Interviewer: The target is a DUF1076 domain-containing protein from Enterobacteriaceae: MPGLISYVSSASFVNEMMELRQQVMEGQIGGFLLGGERVRVSYMPDTGRFLAESEGRGRVYAELLNIAFNDGVNVLRNRILSALPGMGGRNSLQEKISECAFTVDIEKLQCPGDALQCPITLEQPENGVFIKNSGNSAVCTLFDSVSFSHLVREGGVHPLTRETITPSMIVKPEDCIFDSSKGNFIIKDG

The starting antibody Fv, numbered sequentially along its heavy (H:) and light (L:) chains, is: VH: QVQLQQSGAELVKPGASVKISCKASGVTFTSSNFNWVKQRPGKGLEWIGQIIPLTGITNYNGKFKGKATLTADKSSSTAYMQLSSLSSEDSAVYFCARGLSDKGGPGTGYWGQGTSVTVSS VL: DIQMTQTTSSLSASLGDRVTISCRASQDTFELLNWYQQKPDGTVKLLIYYAKKLQSGVPSRFSGSGSGTDYSLTISNLEQEDIATYFCQQLNKLPRTFGGGTKLEIK

Co-folded model of the target and the binder:
């Protein structure tokens, strides 16, 4: 089964943005509501660029569209994540990721194959890292280590829980085991 | 300095076709869209359609699908509209206009002088 | 189709007057609305784009206002050269419909 993050938001959001971008490029629509705010978007054929405009509170949504339509939806996501407050300690997070990263071996993890799908990449990682779903949870999720390191560098939050990522949430593979009754990886109790 | 020069008046018989030209100068032809507008004597303006010369994308008012065909020739900086199967209802002045969908700026909102088409029964 | 209504088809005013021409859309146009002037000789030019922005070369006595479905063109200090028919046009959705026009005459 696809990962939970792909179900909840990113694929339908991406598809909707790409459809809207195409409609604007073709001249089908120029104004609409985004987040309850009124925005206008035009396309300039000679540069291949879009210009989104709005007033007041809508200016934030216009800037988001300028990034999404000109630079890419993934670039928008990364810039939003990097602007979030509380991203202090990113260097210590990078050190912890490097410390806890490992080469994924399907035979050693003894879990169903869909438990190995990274929520960011939607693929099985070759090099992974286990991240607790929250600071108070024993449940952890396997991520691609490179993709998770990039998320942290850009100041992002936990993709599944949207909580601030802390060093204590990044755990070593020997501390995790798959719990078939819960259908999740969990921290071993020692 | 921006000019849209349209072709001359046409007197045609019912059932014929006519092709109206709109030559742009003083602007980059492919940097905008070109629109066609109908005005019957003593009446208001009616949007026929648009073409984006860079991509060839056209959009038509549904009332003019099958009646009007929009093309553009980048090498001559000229937009064209062909009207087919003419009837007395097609007797009007036809305008081309540049950049009606644009955000403003140089060369936006310029109109040609109009081309009179008279369909005599 | 978005219908554009200019309820006043003809308007008479004196030189120096302040004149307001109304345009109503059947749906929100998101300020994607232009105003055009058509002189008696048939020539057409853009006055106002995006509801409020003055086109280059247009006298500052012209201004636009409104949002959503209700828009206005205002001419202050009316001059003889302002004898014309004024059209609004919405640019949000296809077809890019025009209002019916408002003919302005000087008393």
């Amino acid at each position: 089964m696809p990962g939970l993050i792909s179900y909840v938001s990113s694929a339908s959001f991406v598809n909707e943005m790409m459809e809207l971008r195409q409609q604007v490029m073709e001249g089908q629509i120029g104004g609409f509501l985004l987040g309850g705010e009124r925005v206008r978007v035009s396309y300039m054929p000679d540069t291949g660029r879009f210009l989104a405009e709005s007033e007041g509170r809508g200016r934030v949504y216009a800037e988001l569209l300028n990034i999404a339509f000109n630079d890419g939806v993934n670039v928008l996501r990364n810039r939003i994540l990097s602007a979030l407050p509380g991203m202090g300690g990113r260097n210590s997070l990078q050190e912890k990721i490097s410390e806890c990263a490992f080469t994924v071996d399907i035979e050693k993890l003894q879990c169903p194959g869909d438990a190995l799908q990274c929520p960011i990449t939607l693929e099985q990682p070759e090099n992974g890292v286990f991240i607790k779903n929250s600071g108070n949870s024993a449940v952890c999720t396997l991520f691609d280590s490179v993709s998770f390191s990039h998320l942290v560098r850009e100041g992002g939050v936990h993709p599944l829980t949207r909580e601030t990522i802390t060093p204590s949430m990044i755990v070593k593979p020997e501390d995790c085991i798959f719990d078939s009754s819960k259908g999740n990886f969990i921290i071993k109790d020692g | 300095q921006v000019q849209l020069q349209q072709s001359g008046a046409e007197l045609v018989k019912p059932g014929a076709s006519v092709k109206i030209s709109c030559k742009a100068s003083g602007v980059t032809f492919t940097s905008s869209n070109f629109n066609w507008v109908k005005q019957r004597p003593g009446k208001g303006l009616e949007w026929i359609g648009q073409i984006i010369p860079l991509t060839g994308i056209t959009n038509y008012n549904g009332k003019f699908k099958g009646k009007a065909t929009l093309t553009a020739d980048k090498s001559s900086s000229t937009a064209y509209m062909q009207l087919s199967s003419l009837s007395s209802e097609d007797s009007a002045v036809y305008f081309c206009a540049r950049g009606l969908s644009d955000k403003g700026g140089p060369g936006t909102g310029y109109w040609g002088q109009g081309t009179s088409v008279t369909v005599s029964s | 189709d978005i219908q554009m209504t200019q309820t006043t088809s003809s308007l008479s005013a004196s030189l120096g007057d302040r004149v307001t021409i109304s345009c109503r859309a059947s749906q929100d146009t998101f300020e994607l609305l232009n105003w055009y002037q058509q002189k008696p000789d048939g020539t057409v030019k853009l006055l106002i784009y995006y509801a409020k922005k003055l086109q280059s070369g247009v006298p500052s006595r012209f201004s636009g206002s409104g949002s959503g479905t209700d828009y206005s063109l205002t001419i202050s200090n009316l001059e003889q050269e302002d004898i014309a028919t004024y059209f609004c046009q919405q640019l949000n959705k296809l077809p890019r419909t025009f209002g019916g026009g408002t003919k302005l005459e000087i008393k």

Designer: Every structure and binding effect discussed here is computed, not measured.

Interviewer: What happens with H:S31D, L:L32I and L:N92T?

Designer: Predicted affinity falls, and the variant has no reliable pose. Originally, H:S31 rests against the target's D46, L:L32 against G30 and R40, and L:N92 hydrogen-bonds to the G30 and G31 backbone. Aspartate may repel D46, and the two beta-branched replacements may fit poorly beside the glycines.

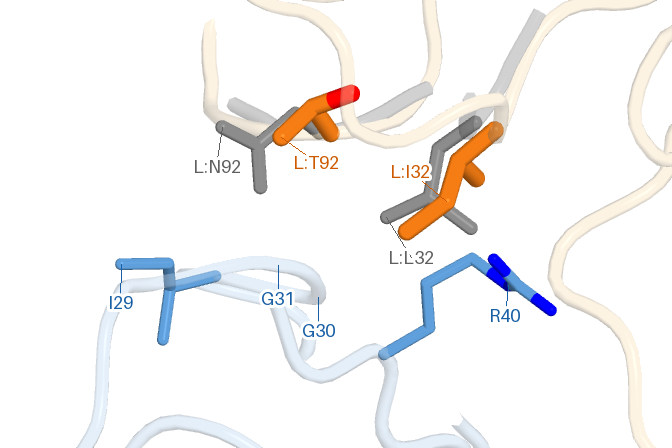
L:N92T and L:L32I near target I29, G30, G31 and R40, with old side chains gray, new ones orange and target residues blue. Each close-up shows one of several predicted models, with close polar atoms joined by dashes; the text goes by what most predictions agree on, which may be fewer bonds.

Interviewer: And L:D28W with L:F30W?

Designer: This variant is predicted to bind far more weakly, and its placement is uncertain. Tryptophan cannot reproduce the salt bridge from L:D28 to the target's R38. It may also be too large where L:F30 nestles against G31, F32, L33 and R38.

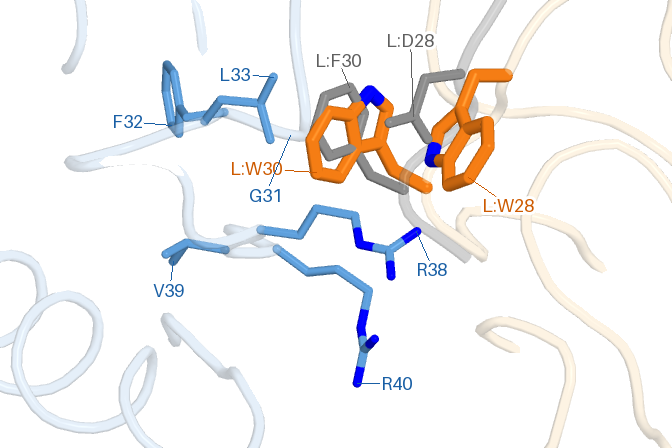
L:F30W and L:D28W beside target G31, F32, L33 and R38.

Interviewer: What about H:I52R and L:N92Q?

Designer: Predicted affinity rises, making this the best design so far. H:I52 lay against the target's P45, whereas the longer arginine hydrogen-bonds to the backbone of M25 and E26, at a helix end where carbonyls can welcome a donor. L:Q92 keeps the backbone pairing with G30 and the contacts with G31. The gain comes despite H:N59 losing its bonds to E26 and Q28, and either replacement could be responsible.

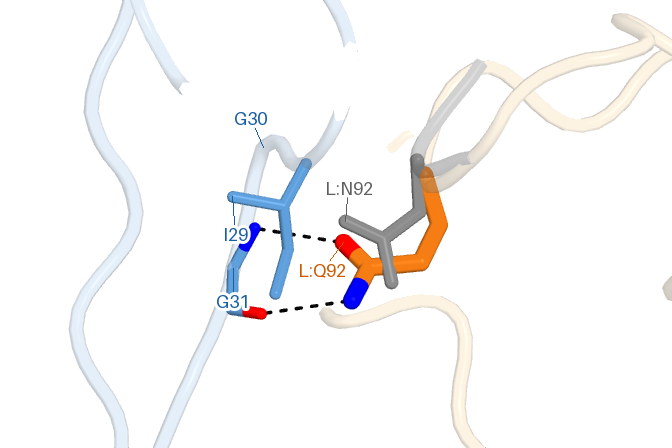
L:N92Q near target I29, G30 and G31, with the old binder laid onto the new pose.

Interviewer: Suppose we add H:D102S and revert with L:Q92N?

Designer: The result is predicted to bind more weakly. H:102 makes no lasting target contact as either residue. Asparagine regains a hydrogen bond to the target's G30 but lacks glutamine's close fit against G31. That fit may matter more, though the accompanying replacement clouds the comparison.

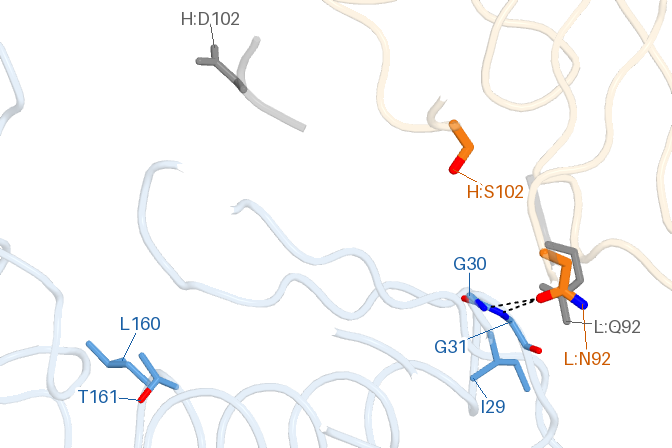
L:Q92N and H:D102S with target G30, G31, L160 and T161.

Interviewer: How does H:D102S do alongside L:L32F and L:K93R?

Designer: Together they raise predicted affinity, and all three carry forward. L:F32 meets the target's G30 and R40 as leucine did, but a flat ring may suit glycine and arginine better. L:R93 only grazes G27, Q28 and I29, much as lysine grazed Q28, and H:S102 still has no steady partner. Elsewhere, H:Q50 gains a bond to the E26 backbone and H:R52 settles against M25. No replacement can take sole credit.

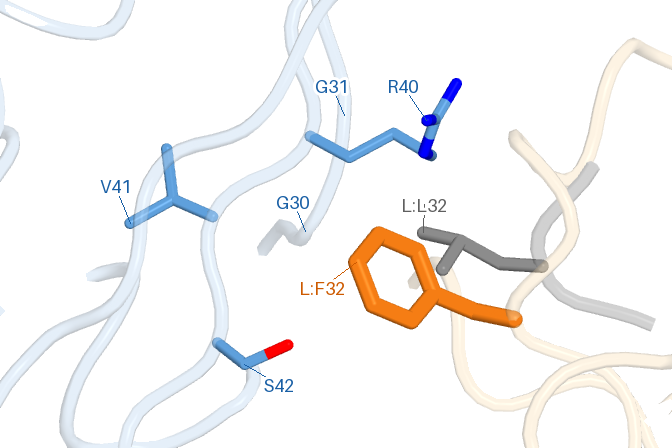
L:L32F beside target G30, G31 and R40.

Interviewer: What do L:F32Y, L:Y50Q and L:Q92F do?

Designer: Predicted affinity falls sharply, with no dependable pose. L:Y50 had leaned on the target's R40 and hydrogen-bonded to R40 and E53, a reach glutamine may not match. The added hydroxyl at L:32 and ring at L:92 could also crowd G30 and G31.

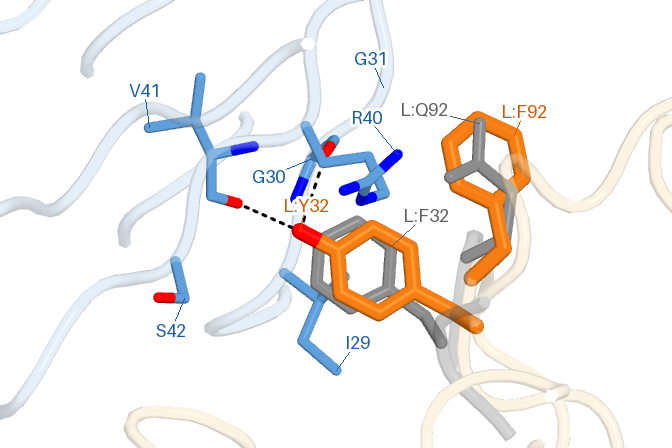
L:F32Y and L:Q92F around target G30, G31 and R40.

Interviewer: And H:R52N with L:D28G?

Designer: The pair is predicted to bind much more weakly, and the model cannot place it confidently. Asparagine may be too short to meet the target's M25 as H:R52 does, while glycine removes the charge that pairs with R38.

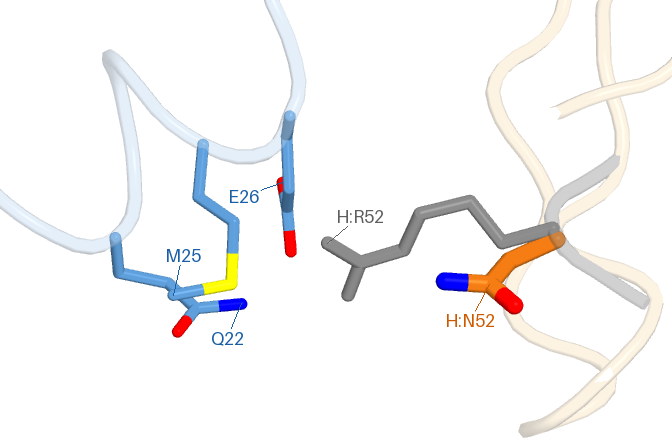
H:R52N near target Q22, M25 and E26, with the variant laid onto the earlier design's pose.

Interviewer: What comes of L:F32M and L:Q92R?

Designer: A steep fall in predicted affinity, without a trustworthy structure. Methionine gives up the flat face that L:F32 presents to the target's G30 and R40. Arginine at L:92 may be too bulky beside G31, and it brings positive charge toward an already basic patch.

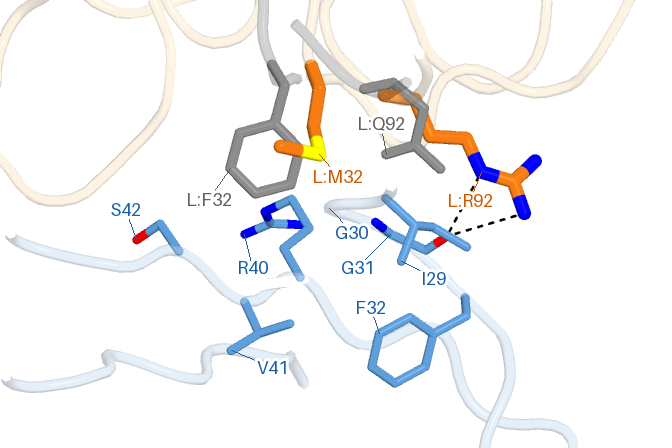
L:Q92R and L:F32M around target G30, G31, F32 and R40.

Interviewer: How about H:S31A and H:Q50E?

Designer: Predicted affinity is about unchanged, so neither is kept. Alanine sits against the target's D46, which serine only skimmed. Glutamate cannot donate H:Q50's hydrogen bond to the E26 backbone, but H:N59 takes over that bond. H:R52 shifts from M25 to E26, H:S101 meets M44, and L:Q92 loses its backbone pairing with G30. The gains and losses may cancel.

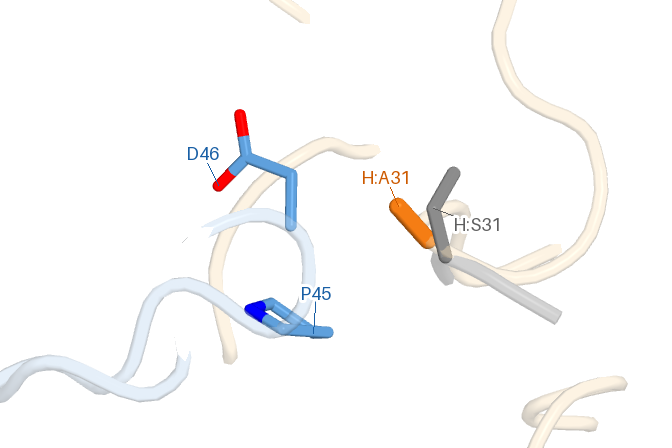
H:S31A beside target P45 and D46.

Interviewer: What happens with H:I57R and L:Y50D?

Designer: This variant is predicted to bind more tightly and becomes the best design so far. H:I57 hardly reached the target's E26, but arginine lies against it and forms a salt bridge. L:D50 trades tyrosine's contacts with R40 and E53 for a salt bridge to R40, while L:E31 releases R40 and keeps R38. L:F30 gains a backbone hydrogen bond to R40, and H:K103 meets M44. Matching charges at both sites plausibly explains the gain, though their shares are unknown.

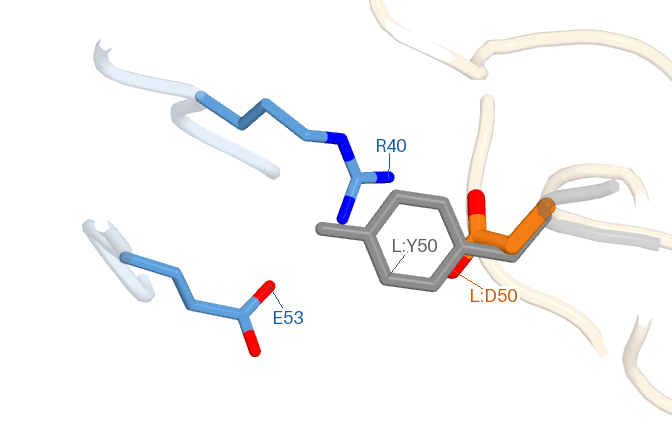
L:Y50D with target R40 and E53.

Interviewer: And H:N59G, H:K103L and L:F30S?

Designer: Predicted affinity drops greatly, and no convincing pose emerges. H:N59 only brushed the target's E26 and Q28, and H:K103 rested on M44. The most conspicuous loss is the L:F30 ring, since serine is too small to cover G31, F32 and R38, but the other replacements may contribute.

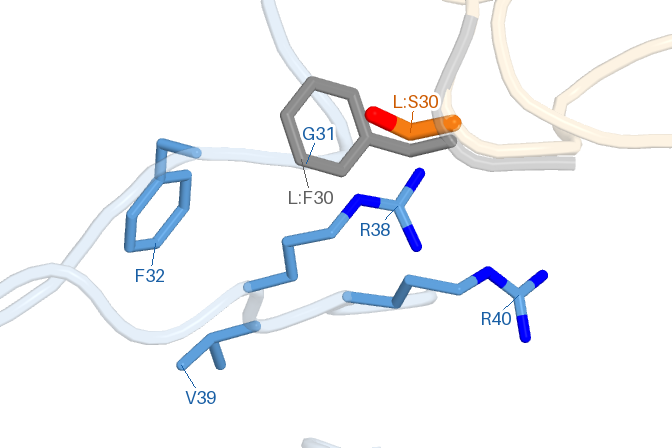
L:F30S near target G31, F32, R38 and R40, with the variant laid onto the earlier design's pose.

Interviewer: What about L:E31I with L:F32G?

Designer: That combination is predicted to bind far more weakly, with its position unresolved. Isoleucine cannot keep L:E31's salt bridge to the target's R38, and glycine leaves no side chain against G30 and R40. The patch probably loses both charge attraction and shape fit.

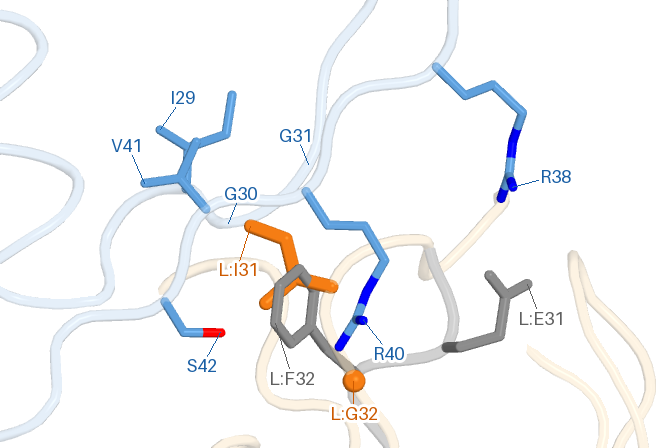
L:E31I and L:F32G near target G30, R38 and R40, with the variant laid onto the earlier design's pose.

Interviewer: How do L:R93K and L:R96L fare?

Designer: Predicted affinity holds roughly steady, and the best design so far stays. Lysine skims the target's G27, Q28 and I29 just as arginine does. Leucine loses L:R96's hydrogen bond to the G27 backbone, and H:K103 leaves M44, but L:L94 gains a backbone bond with Q28. That may compensate, so L:R96 appears dispensable here.

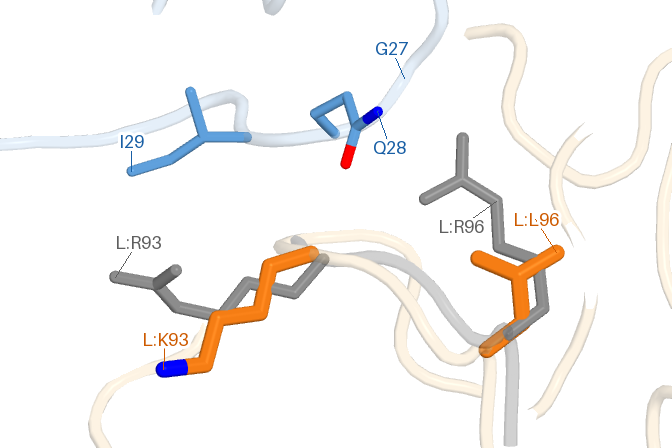
L:R93K and L:R96L beside target G27, Q28 and I29.

Interviewer: And L:D28I with L:L91G?

Designer: They bring a large fall in predicted affinity. Isoleucine scarcely reaches the target's R38, and both the L:D28 and L:E31 salt bridges to it disappear, as do contacts with M44 and G27. Leaving R38 without its acidic partners is a likely cause. L:91 has no steady target contact either way, although glycine could loosen its loop.

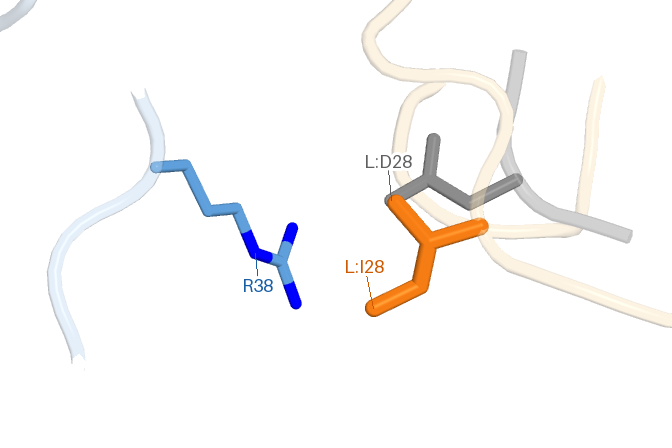
L:D28I beside target R38.

Interviewer: What do H:R57K and H:S101T change?

Designer: The variant is predicted to bind about as tightly as before and is not adopted. Lysine preserves both the close contact and the salt bridge with the target's E26, suggesting that either long, positive side chain serves. H:101 has no persistent contact before or after, and H:K103 slips off M44.

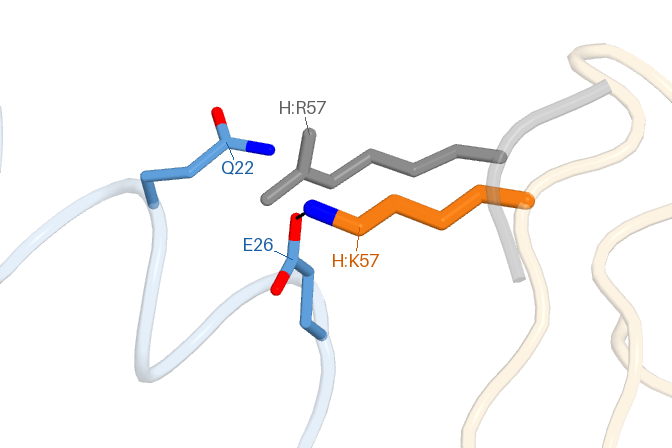
H:R57K with target Q22 and E26.

Interviewer: What about H:S31F and L:R93Y?

Designer: Predicted affinity falls. Phenylalanine presses against the target's P45 and D46, which serine only grazed, while tyrosine keeps just a light touch on Q28. H:S101 meets M44 and H:S102 hydrogen-bonds to the Y43 backbone, but H:K103 leaves M44 and L:Q92 loses its backbone pairing with G30. That pairing also vanishes in the neutral H:S31A and H:Q50E variant, so the contacts do not fully explain the decline.

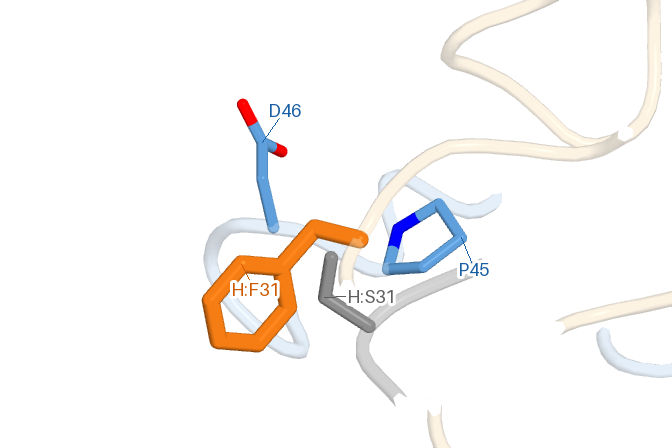
H:S31F against target P45 and D46.

Interviewer: Which design is best overall?

Designer: The one combining H:I52R, H:I57R, H:D102S, L:L32F, L:Y50D, L:N92Q and L:K93R. It is predicted to bind far more tightly than the starting antibody, with moderate confidence in the modelled interface.

Its sequence is: VH: QVQLQQSGAELVKPGASVKISCKASGVTFTSSNFNWVKQRPGKGLEWIGQIRPLTGRTNYNGKFKGKATLTADKSSSTAYMQLSSLSSEDSAVYFCARGLSSKGGPGTGYWGQGTSVTVSS VL: DIQMTQTTSSLSASLGDRVTISCRASQDTFEFLNWYQQKPDGTVKLLIYDAKKLQSGVPSRFSGSGSGTDYSLTISNLEQEDIATYFCQQLQRLPRTFGGGTKLEIK

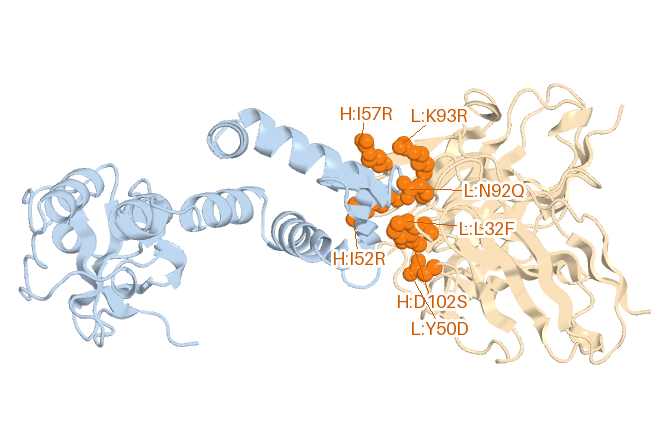
The final complex, with the target pale blue, the binder pale orange and side chains that differ from the start as orange spheres.

Interviewer: So what does this target want from a binder?

Designer: The predictions favor matching its charges: acidic side chains at L:28 and L:31 for the target's R38, aspartate at L:50 for R40, and arginine or lysine at H:57 for E26. They also favor phenylalanines at L:30 and L:32 over the surface from G30 to R40, glutamine at L:92 against G30 and G31, and arginine at H:52 beside M25.

There seems to be more freedom at H:50, L:96 and H:101, and H:31 accepts alanine. Avoid stripping the acids facing R38, shrinking the phenylalanines, or putting bulky groups at L:92, since every variant doing so falls sharply in predicted affinity. Because the replacements always come in groups, these preferences for individual positions remain inferences.